# Mutating a nanobody against a Kribbella DUF1902 protein

The target is a DUF1902 domain-containing protein from Kribbella.

Target sequence: MKLKVRVVHYRCQGRDCWYADIDDADDRQPDDPFWFADGCRTQAEAITAACTQLAVLDQAVAAGTHPRRISETQSRTAAA

Starting nanobody, numbered sequentially along the chain: EVQLVESGGGLVQPGRSLTLSCAASGFTYRIIFMGWYRQAPGKQRELVAAIVGSSILYADSVKGRFTISRDNAKNSIYLQMNSLRPEDTALYYCALLEKEEEDGVIYLDMYWGQGTQVTVSS

Folding the sequences together gives this model.
């Protein structure tokens, strides 16, 4: 499994906002990723949050654990 | 293919210093993140220090003791580790994110080195 980060810029109430998620590069489900963070105030904040979580997920995948999608877990939005 | 070559790990006494090096090659797209992670036995891999665009980040546990730097000509980063403590003992990994941009959306691919062992022991 190959994990990929997506970072999206959008405007919310006149200010810049950043969204990041982690998904399977070969089976993307944009509405049901393995992890996401929303409402970051800078691009660097979103990338940092994703990098932290990606290290955990990549380690799990390397050990043979299949990441669960957010629809399969009770995990809430990770506040970075 | 992206390759990361790490060096500089070793066994040192508490209070001593080490410098880790990591050279990147084989990338096609722009590198937006390059940094150091570490993993101690029985613990999760954690971010230690990174360069993200033009910004520098440190984990709270290493601030004031570790310094990350970059040599753009060599596509290399360095981690100067001062005042080493036994709790800094870990396998240290170099990592980078290669940035792709499509229709205003940024896609990032993470690549890892194989790790270099740092052991701080009396």
């Amino acid at each position: 499994m190959k994990l990929k980060v997506r970072v999206v810029h959008y405007r919310c109430q006149g200010r810049d906002c950043w969204y990041a998620d982690i998904d399977d590069a070969d089976d993307r489900q944009p509405d049901d990723p393995f992890w996401f963070a929303d409402g970051c105030r800078t691009q660097a904040e979103a990338i940092t949050a994703a990098c932290t979580q990606l290290a955990v997920l990549d380690q799990a995948v390397a050990a043979g654990t299949h990441p669960r999608r957010i629809s399969e877990t009770q995990s809430r939005t990770a506040a970075a | 293919e992206v390759q990361l070559v790490e060096s500089g790990g070793g066994l040192v006494q508490p209070g001593r210093s080490l410098t880790l090096s990591c050279a990147a090659s084989g990338f096609t797209y722009r590198i937006i993140f390059m940094g150091w992670y570490r993993q101690a036995p029985g613990k999760q891999r954690e971010l230690v220090a990174a360069i993200v665009g033009s910004s520098i980040l440190y984990a709270d546990s290493v601030k004031g003791r570790f310094t990350i730097s970059r040599d753009n000509a060599k596509n290399s980063i360095y981690l100067q580790m001062n005042s080493l403590r036994p709790e800094d003992t870990a396998l240290y990994y170099c990592a980078l994110l290669e940035k792709e941009e499509e229709d205003g959306v940024i896609y990032l691919d993470m690549y890892w080195g194989q790790g270099t062992q740092v052991t701080v022991s009396s």

All structures here, and all judgments of how a mutation affects binding, are computed rather than measured.

## 1. L108W

In the binder's CDR3 loop, L108 pairs its backbone with target V5 and rests against target V5 and I47. How does L108W affect the favourability of binding?

It is predicted to go down. No reliable bound structure emerges, perhaps because tryptophan is too bulky for a space that fits leucine.

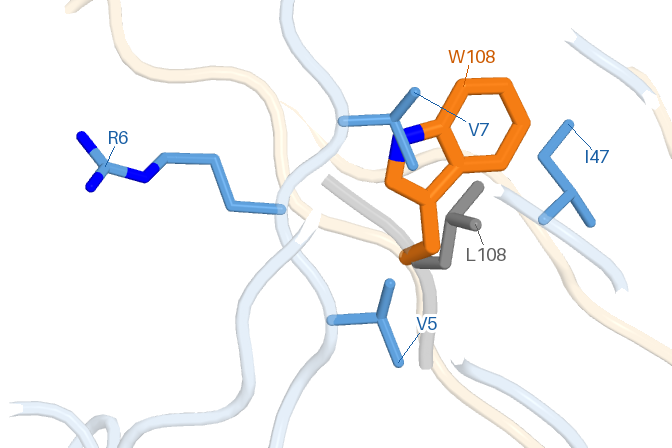
L108W near target V5, R6, V7 and I47, with the old side chain in gray, the new one in orange and target residues in blue. Here and below, any dashes link polar atoms that lie close in one sampled model; some don't hold up in repeat predictions, and the text doesn't count them.

## 2. Y107F

Binder Y107 lies against target K4, R6 and R28, and hydrogen-bonds to R28. Suppose Y107F were introduced: what would happen to binding?

Little change is predicted, so the parent sequence keeps tyrosine. Phenylalanine loses R28 but still meets K4 and R6, suggesting that the ring matters more than its hydroxyl.

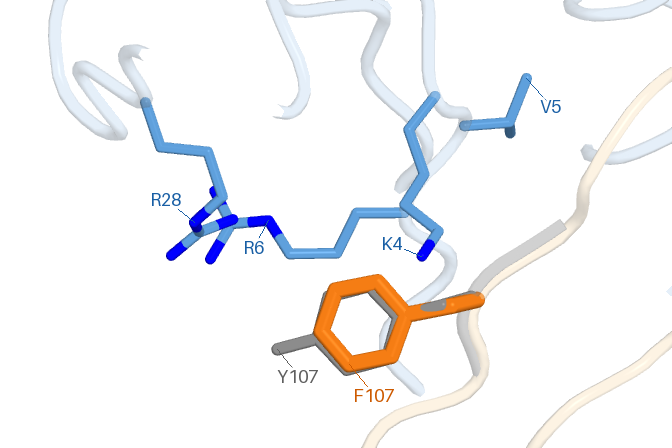
Y107F beside target K4, R6 and R28.

## 3. D109W

Binder D109 forms a salt bridge with target K4. Is D109W good or bad for binding?

Bad, by prediction, and the candidate cannot be placed reliably on the target. Losing the charge pair, adding a large ring, or both could be responsible.

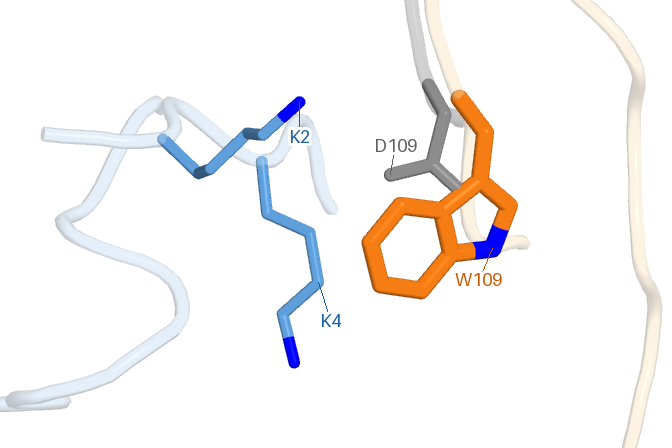
D109W with target K2 and K4.

## 4. Y107P

Y107P removes the binder ring that contacts target K4, R6 and R28. What does that do to binding strength?

Computed binding weakens, with no convincing docked arrangement. Besides lacking an aromatic face, proline may distort the backbone between two residues that pair with the target's strand.

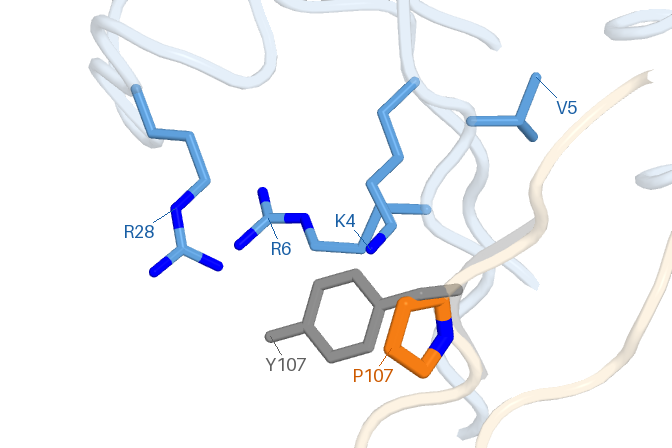
Y107P alongside target K4, R6 and R28.

## 5. V105P

Earlier in CDR3, V105 touches target R6. If the binder carried V105P, how would it fare?

About the same, the prediction says, and valine stays. Proline contacts target R6 and V8, while binder I106 loses its packing against target V7. The gain and loss may cancel.

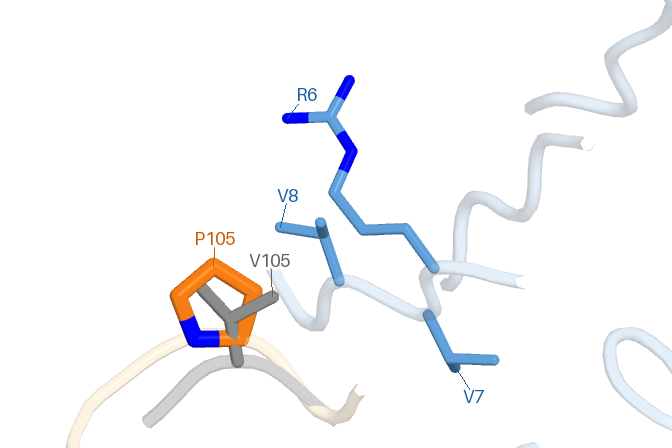
V105P next to target R6, V7 and V8.

## 6. Y111L

Binder Y111, late in CDR3, only grazes target K2. Does Y111L help or hurt binding?

It is predicted to hurt, leaving the bound structure uncertain. So faint a contact does not explain this, though tyrosine might support the loop's own shape.

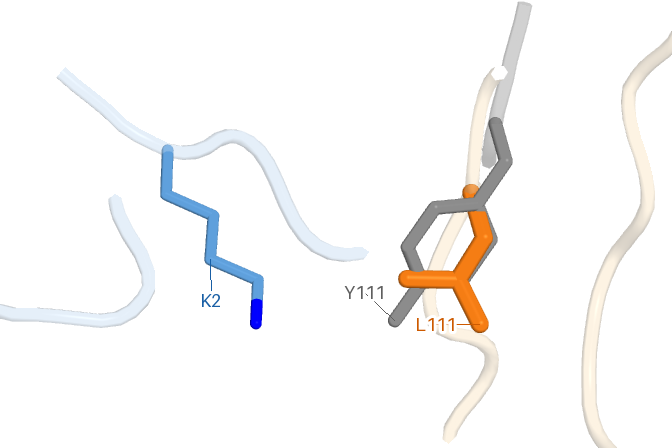
Y111L and target K2.

## 7. Y107T

Y107T puts a small polar side chain where the binder's tyrosine meets target K4, R6 and R28. How is affinity affected?

Predicted affinity falls, and no dependable complex appears. Threonine keeps a hydroxyl, but probably cannot cover the long lysine and arginine side chains as tyrosine and phenylalanine do.

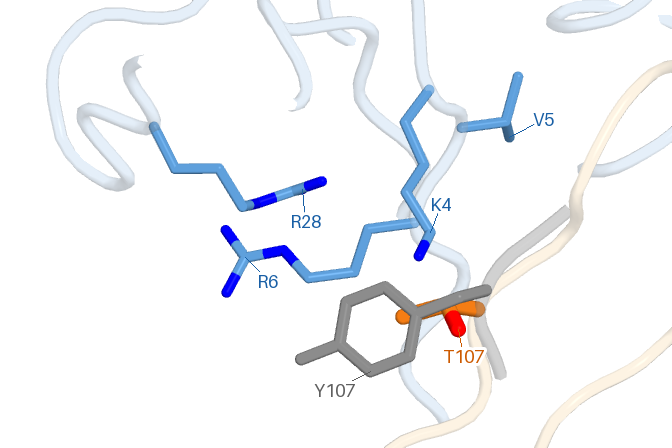
Y107T facing target K4, R6 and R28.

## 8. F33W and Y107I

F33, in the binder's CDR1, sits against target C51, while binder Y107 covers target K4, R6 and R28. Suppose F33W and Y107I came together: what would follow?

Binding is expected to weaken, and the model settles on no clear placement. Losing the ring at 107 fits the earlier pattern, but the larger residue at 33 may also contribute.

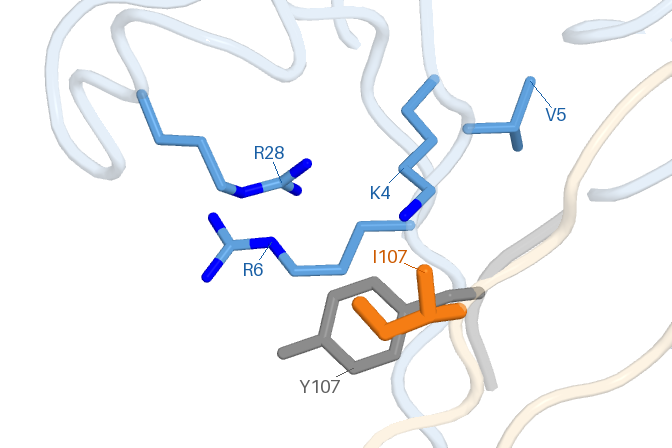
Y107I, one of the paired mutations, with target K4, R6 and R28.

## 9. L108I and Y111W

Binder L108 nestles against target V5 and I47, and binder Y111 brushes target K2. Good or bad for binding: L108I with Y111W?

Bad, as computed, with no trustworthy bound structure. Both mutations preserve chemical character, so shape may be the problem, although neither can be blamed individually.

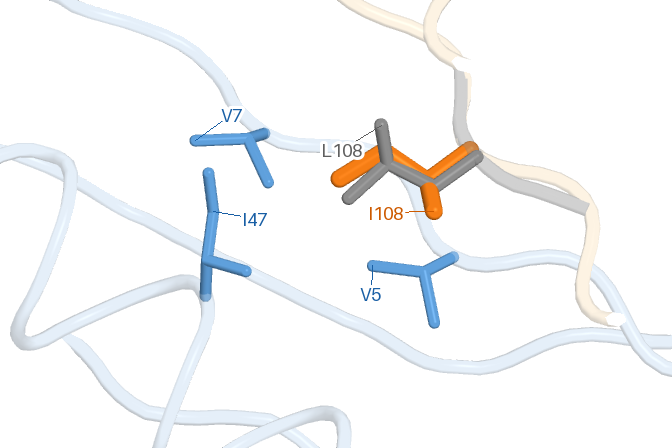
L108I among target V5, V7 and I47.

## 10. Y29F

Y29, in the binder's CDR1, makes no lasting contact with the target. How does binding respond to Y29F?

It is predicted to be essentially unaffected, and the parent sequence remains the starting one. Phenylalanine also stays clear of the target, which probably makes the hydroxyl dispensable. Elsewhere, binder R45 loses its packing against target A55 at no evident cost.

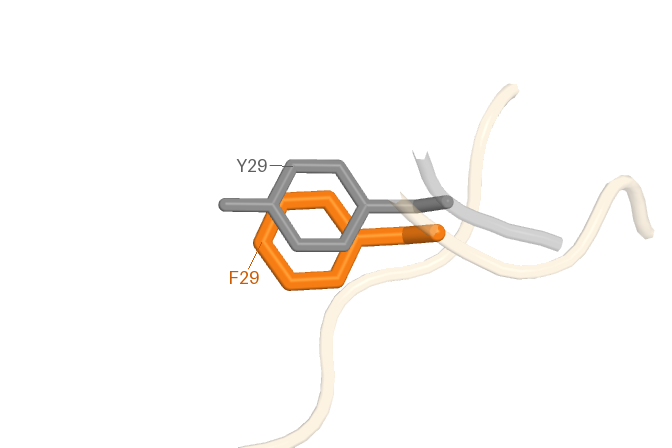
Y29F, with no target residue close enough to draw.

## 11. I106L

In CDR3, binder I106 touches target V7 and shares a backbone hydrogen bond with it. What would happen if I106L were introduced?

Predicted binding improves, and I106L enters the parent sequence. Leucine keeps the same interactions with V7, so the contacts alone do not explain the gain. Branching farther from the backbone may let it fit more comfortably.

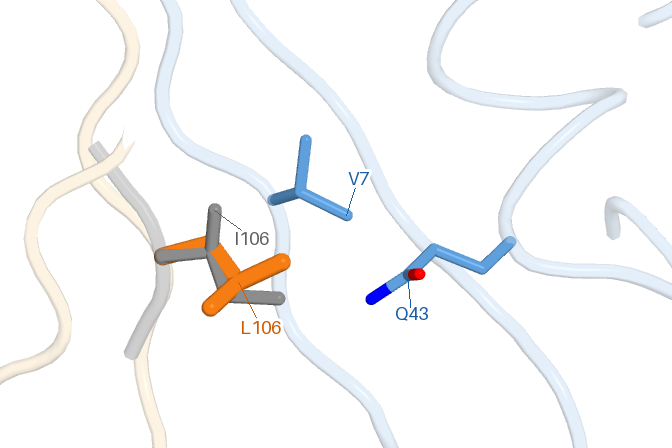
I106L near target V7 and Q43.

## 12. F33L and L97S

In the new parent sequence, binder F33 contacts I47 and C51 on the target's helix, and L97 in CDR3 also meets C51. Are F33L and L97S together good or bad for binding?

Good, according to the prediction, and both are carried forward. L33 still rests on C51, which S97 only skims. In the binder's framework, Y37 trades its hydrogen bond to the C51 backbone for a hydrogen bond and packing with target T52. Binder Q39 gains a hydrogen bond to target Q59 as the backbone of binder R45 loses one, and binder L108 gives up a contact with target V7.

Smaller side chains may let the helix settle differently against the framework, but the credit cannot be divided between the mutations.

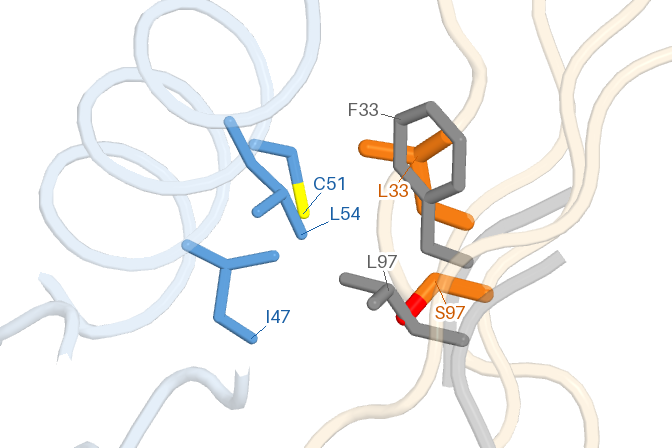
F33L and L97S with target I47, C51 and L54.

## 13. I32Y

Binder I32, in CDR1, leans on target I47. How does I32Y change the favourability of binding?

It drops sharply in the prediction. Tyrosine keeps the I47 contact and adds packing and a hydrogen bond with target Q43. However, binder Y37 loses both interactions with target T52, and binder R45 stops packing against target Q59. The larger ring may push the helix out of position, costing more than the new bond supplies.

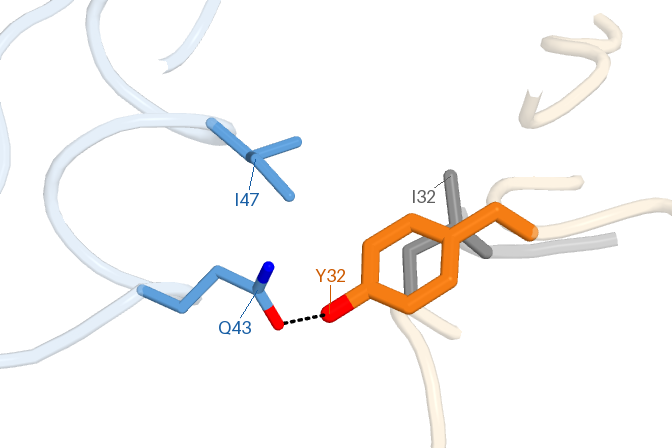
I32Y beside target Q43 and I47.

## 14. L108N

Binder L108 still pairs with the backbone of target V5 and sits against V5 and I47. Suppose L108N made it polar: what would happen?

Binding is predicted to become much weaker. Asparagine loses those interactions and merely brushes target K4. Binder V105 also loses its packing with target V8, as does binder L106 with target V7 and I47. A salt bridge gained between binder E100 and target K4 does not compensate. Leucine appears to be a hydrophobic anchor for this whole stretch.

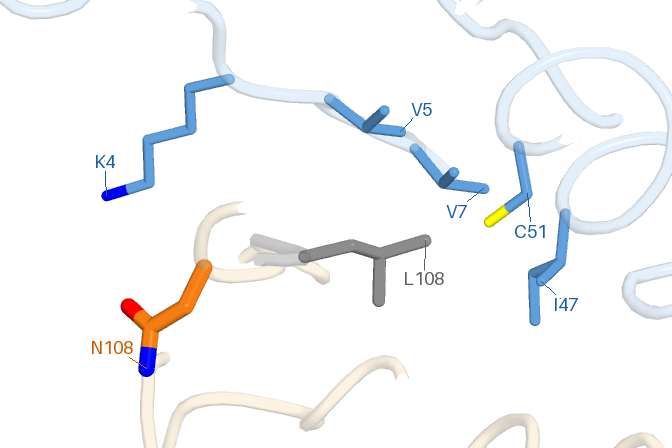
L108N amid target K4, V5, V7, I47 and C51.

## 15. L108Y

L108Y puts an aromatic ring in place of the binder leucine that meets target V5 and I47. Is that good or bad for binding?

Very bad, by computation, and no credible complex results. Taken with tryptophan and asparagine, this suggests that the site needs both moderate size and hydrophobicity.

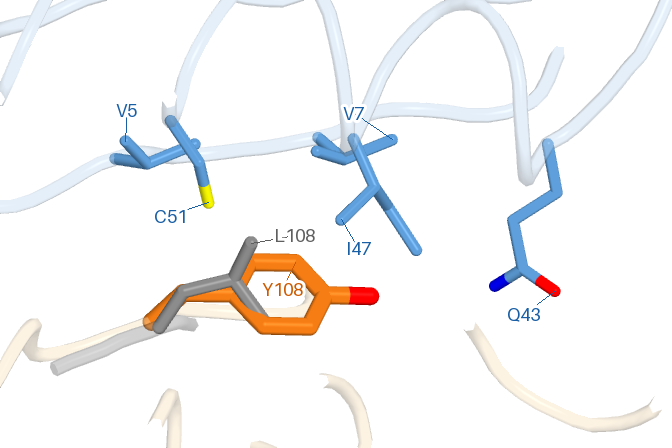
L108Y with target V5, V7, Q43, I47 and C51.

## 16. L57N

L57, in the binder's CDR2, lies against target T48. What does L57N do to affinity?

Predicted affinity rises, and the parent sequence takes on L57N. Asparagine keeps the contact and adds a hydrogen bond to T48. A polar side chain probably suits the surroundings of this threonine better than leucine does.

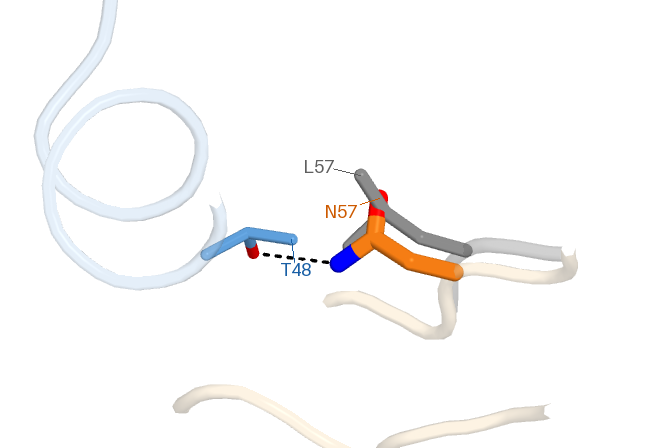
L57N next to target T48.

## 17. N57D

Binder N57 now touches and hydrogen-bonds to target T48. If N57D added a negative charge, what would become of binding?

Little difference is expected, so asparagine stays. Aspartate makes only marginal contact with T48 yet does about as well. Being small and polar may therefore matter more here than that particular hydrogen bond.

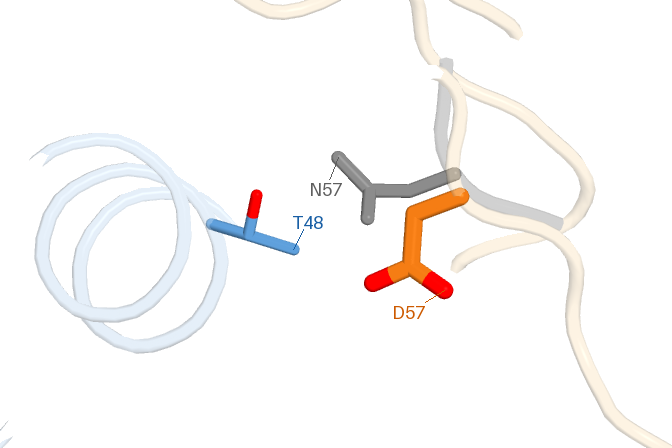
N57D and target T48.

## 18. I32W and M110W

Binder I32 contacts target I47, while M110 in CDR3 lies against target C51 and L54. Do I32W and M110W together help or hurt?

They are predicted to hurt binding badly, and the bound arrangement is unresolved. Two tryptophans probably crowd the helix. That would agree with I32Y, but the effect of M110W alone remains unknown.

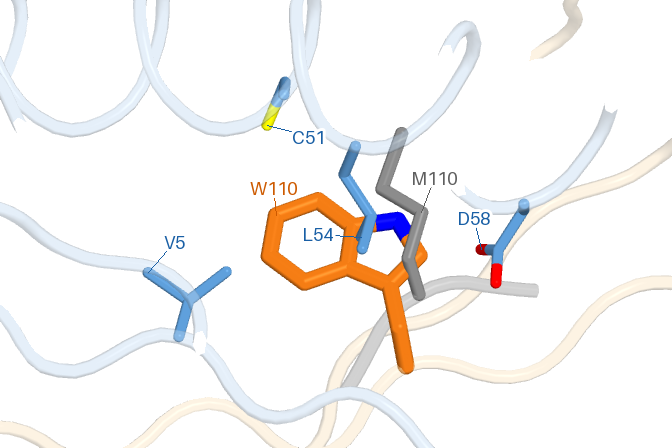
M110W near target V5, C51, L54 and D58.

## 19. V105I

In the current parent sequence, binder V105 rests against target R6 and V8. How is binding affected by V105I?

Modelled binding is about the same, so valine is retained. Isoleucine reaches the same residues, and its extra carbon seems to add little.

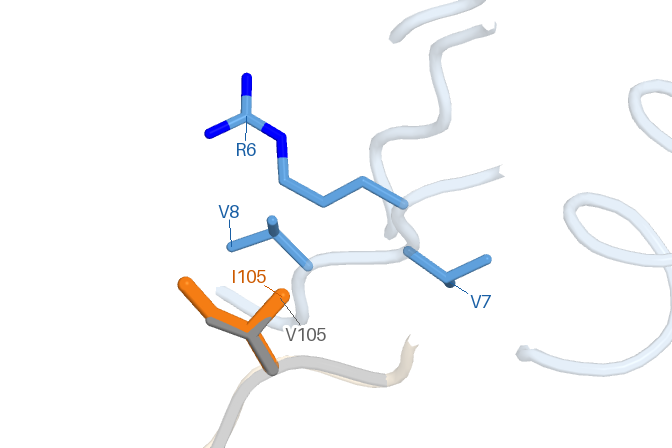
V105I alongside target R6, V7 and V8.

## What this target wants from a binder

The best-ranked candidate carries F33L, L57N, L97S and I106L. It has a confidently modelled interface and is predicted to bind far better than the starting nanobody.

Final sequence: EVQLVESGGGLVQPGRSLTLSCAASGFTYRIILMGWYRQAPGKQRELVAAIVGSSINYADSVKGRFTISRDNAKNSIYLQMNSLRPEDTALYYCALSEKEEEDGVLYLDMYWGQGTQVTVSS

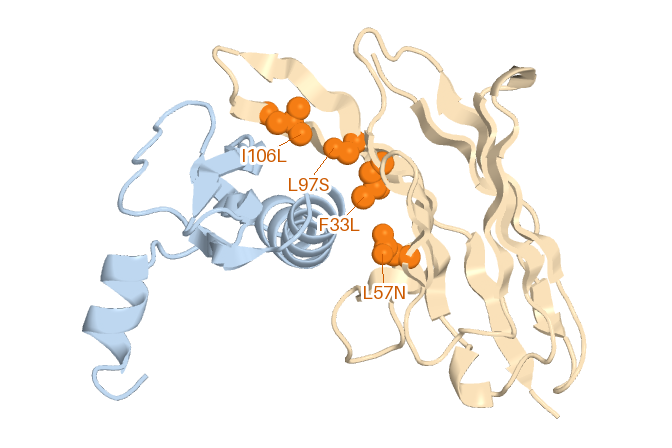
The final complex, with the target in pale blue, the binder in pale orange and the side chains of F33L, L57N, L97S and I106L as orange spheres.

Along the target's strand, the predictions favour a CDR3 that pairs its backbone with target V7 and V5, using leucine at binder positions 106 and 108. Between them, an aromatic ring at 107 covers target K4 and R6, and binder D109 offers K4 an opposite charge. Binder position 105 is more forgiving, accepting valine, proline or isoleucine.

Against the target's helix, they favour moderately sized hydrophobic side chains, as in binder I32 and M110, along with the pair L33 and S97 and a small polar residue at 57. Binder V52 and framework residues Y37, Q39, Q44, R45 and W112 complete the modelled interface, though none is varied here.

The predictions argue against large rings at binder positions 32 and 108, a polar residue at 108, loss of the ring at 107 and tryptophan at 109. They also favour keeping binder Y111, despite how little of the target it touches.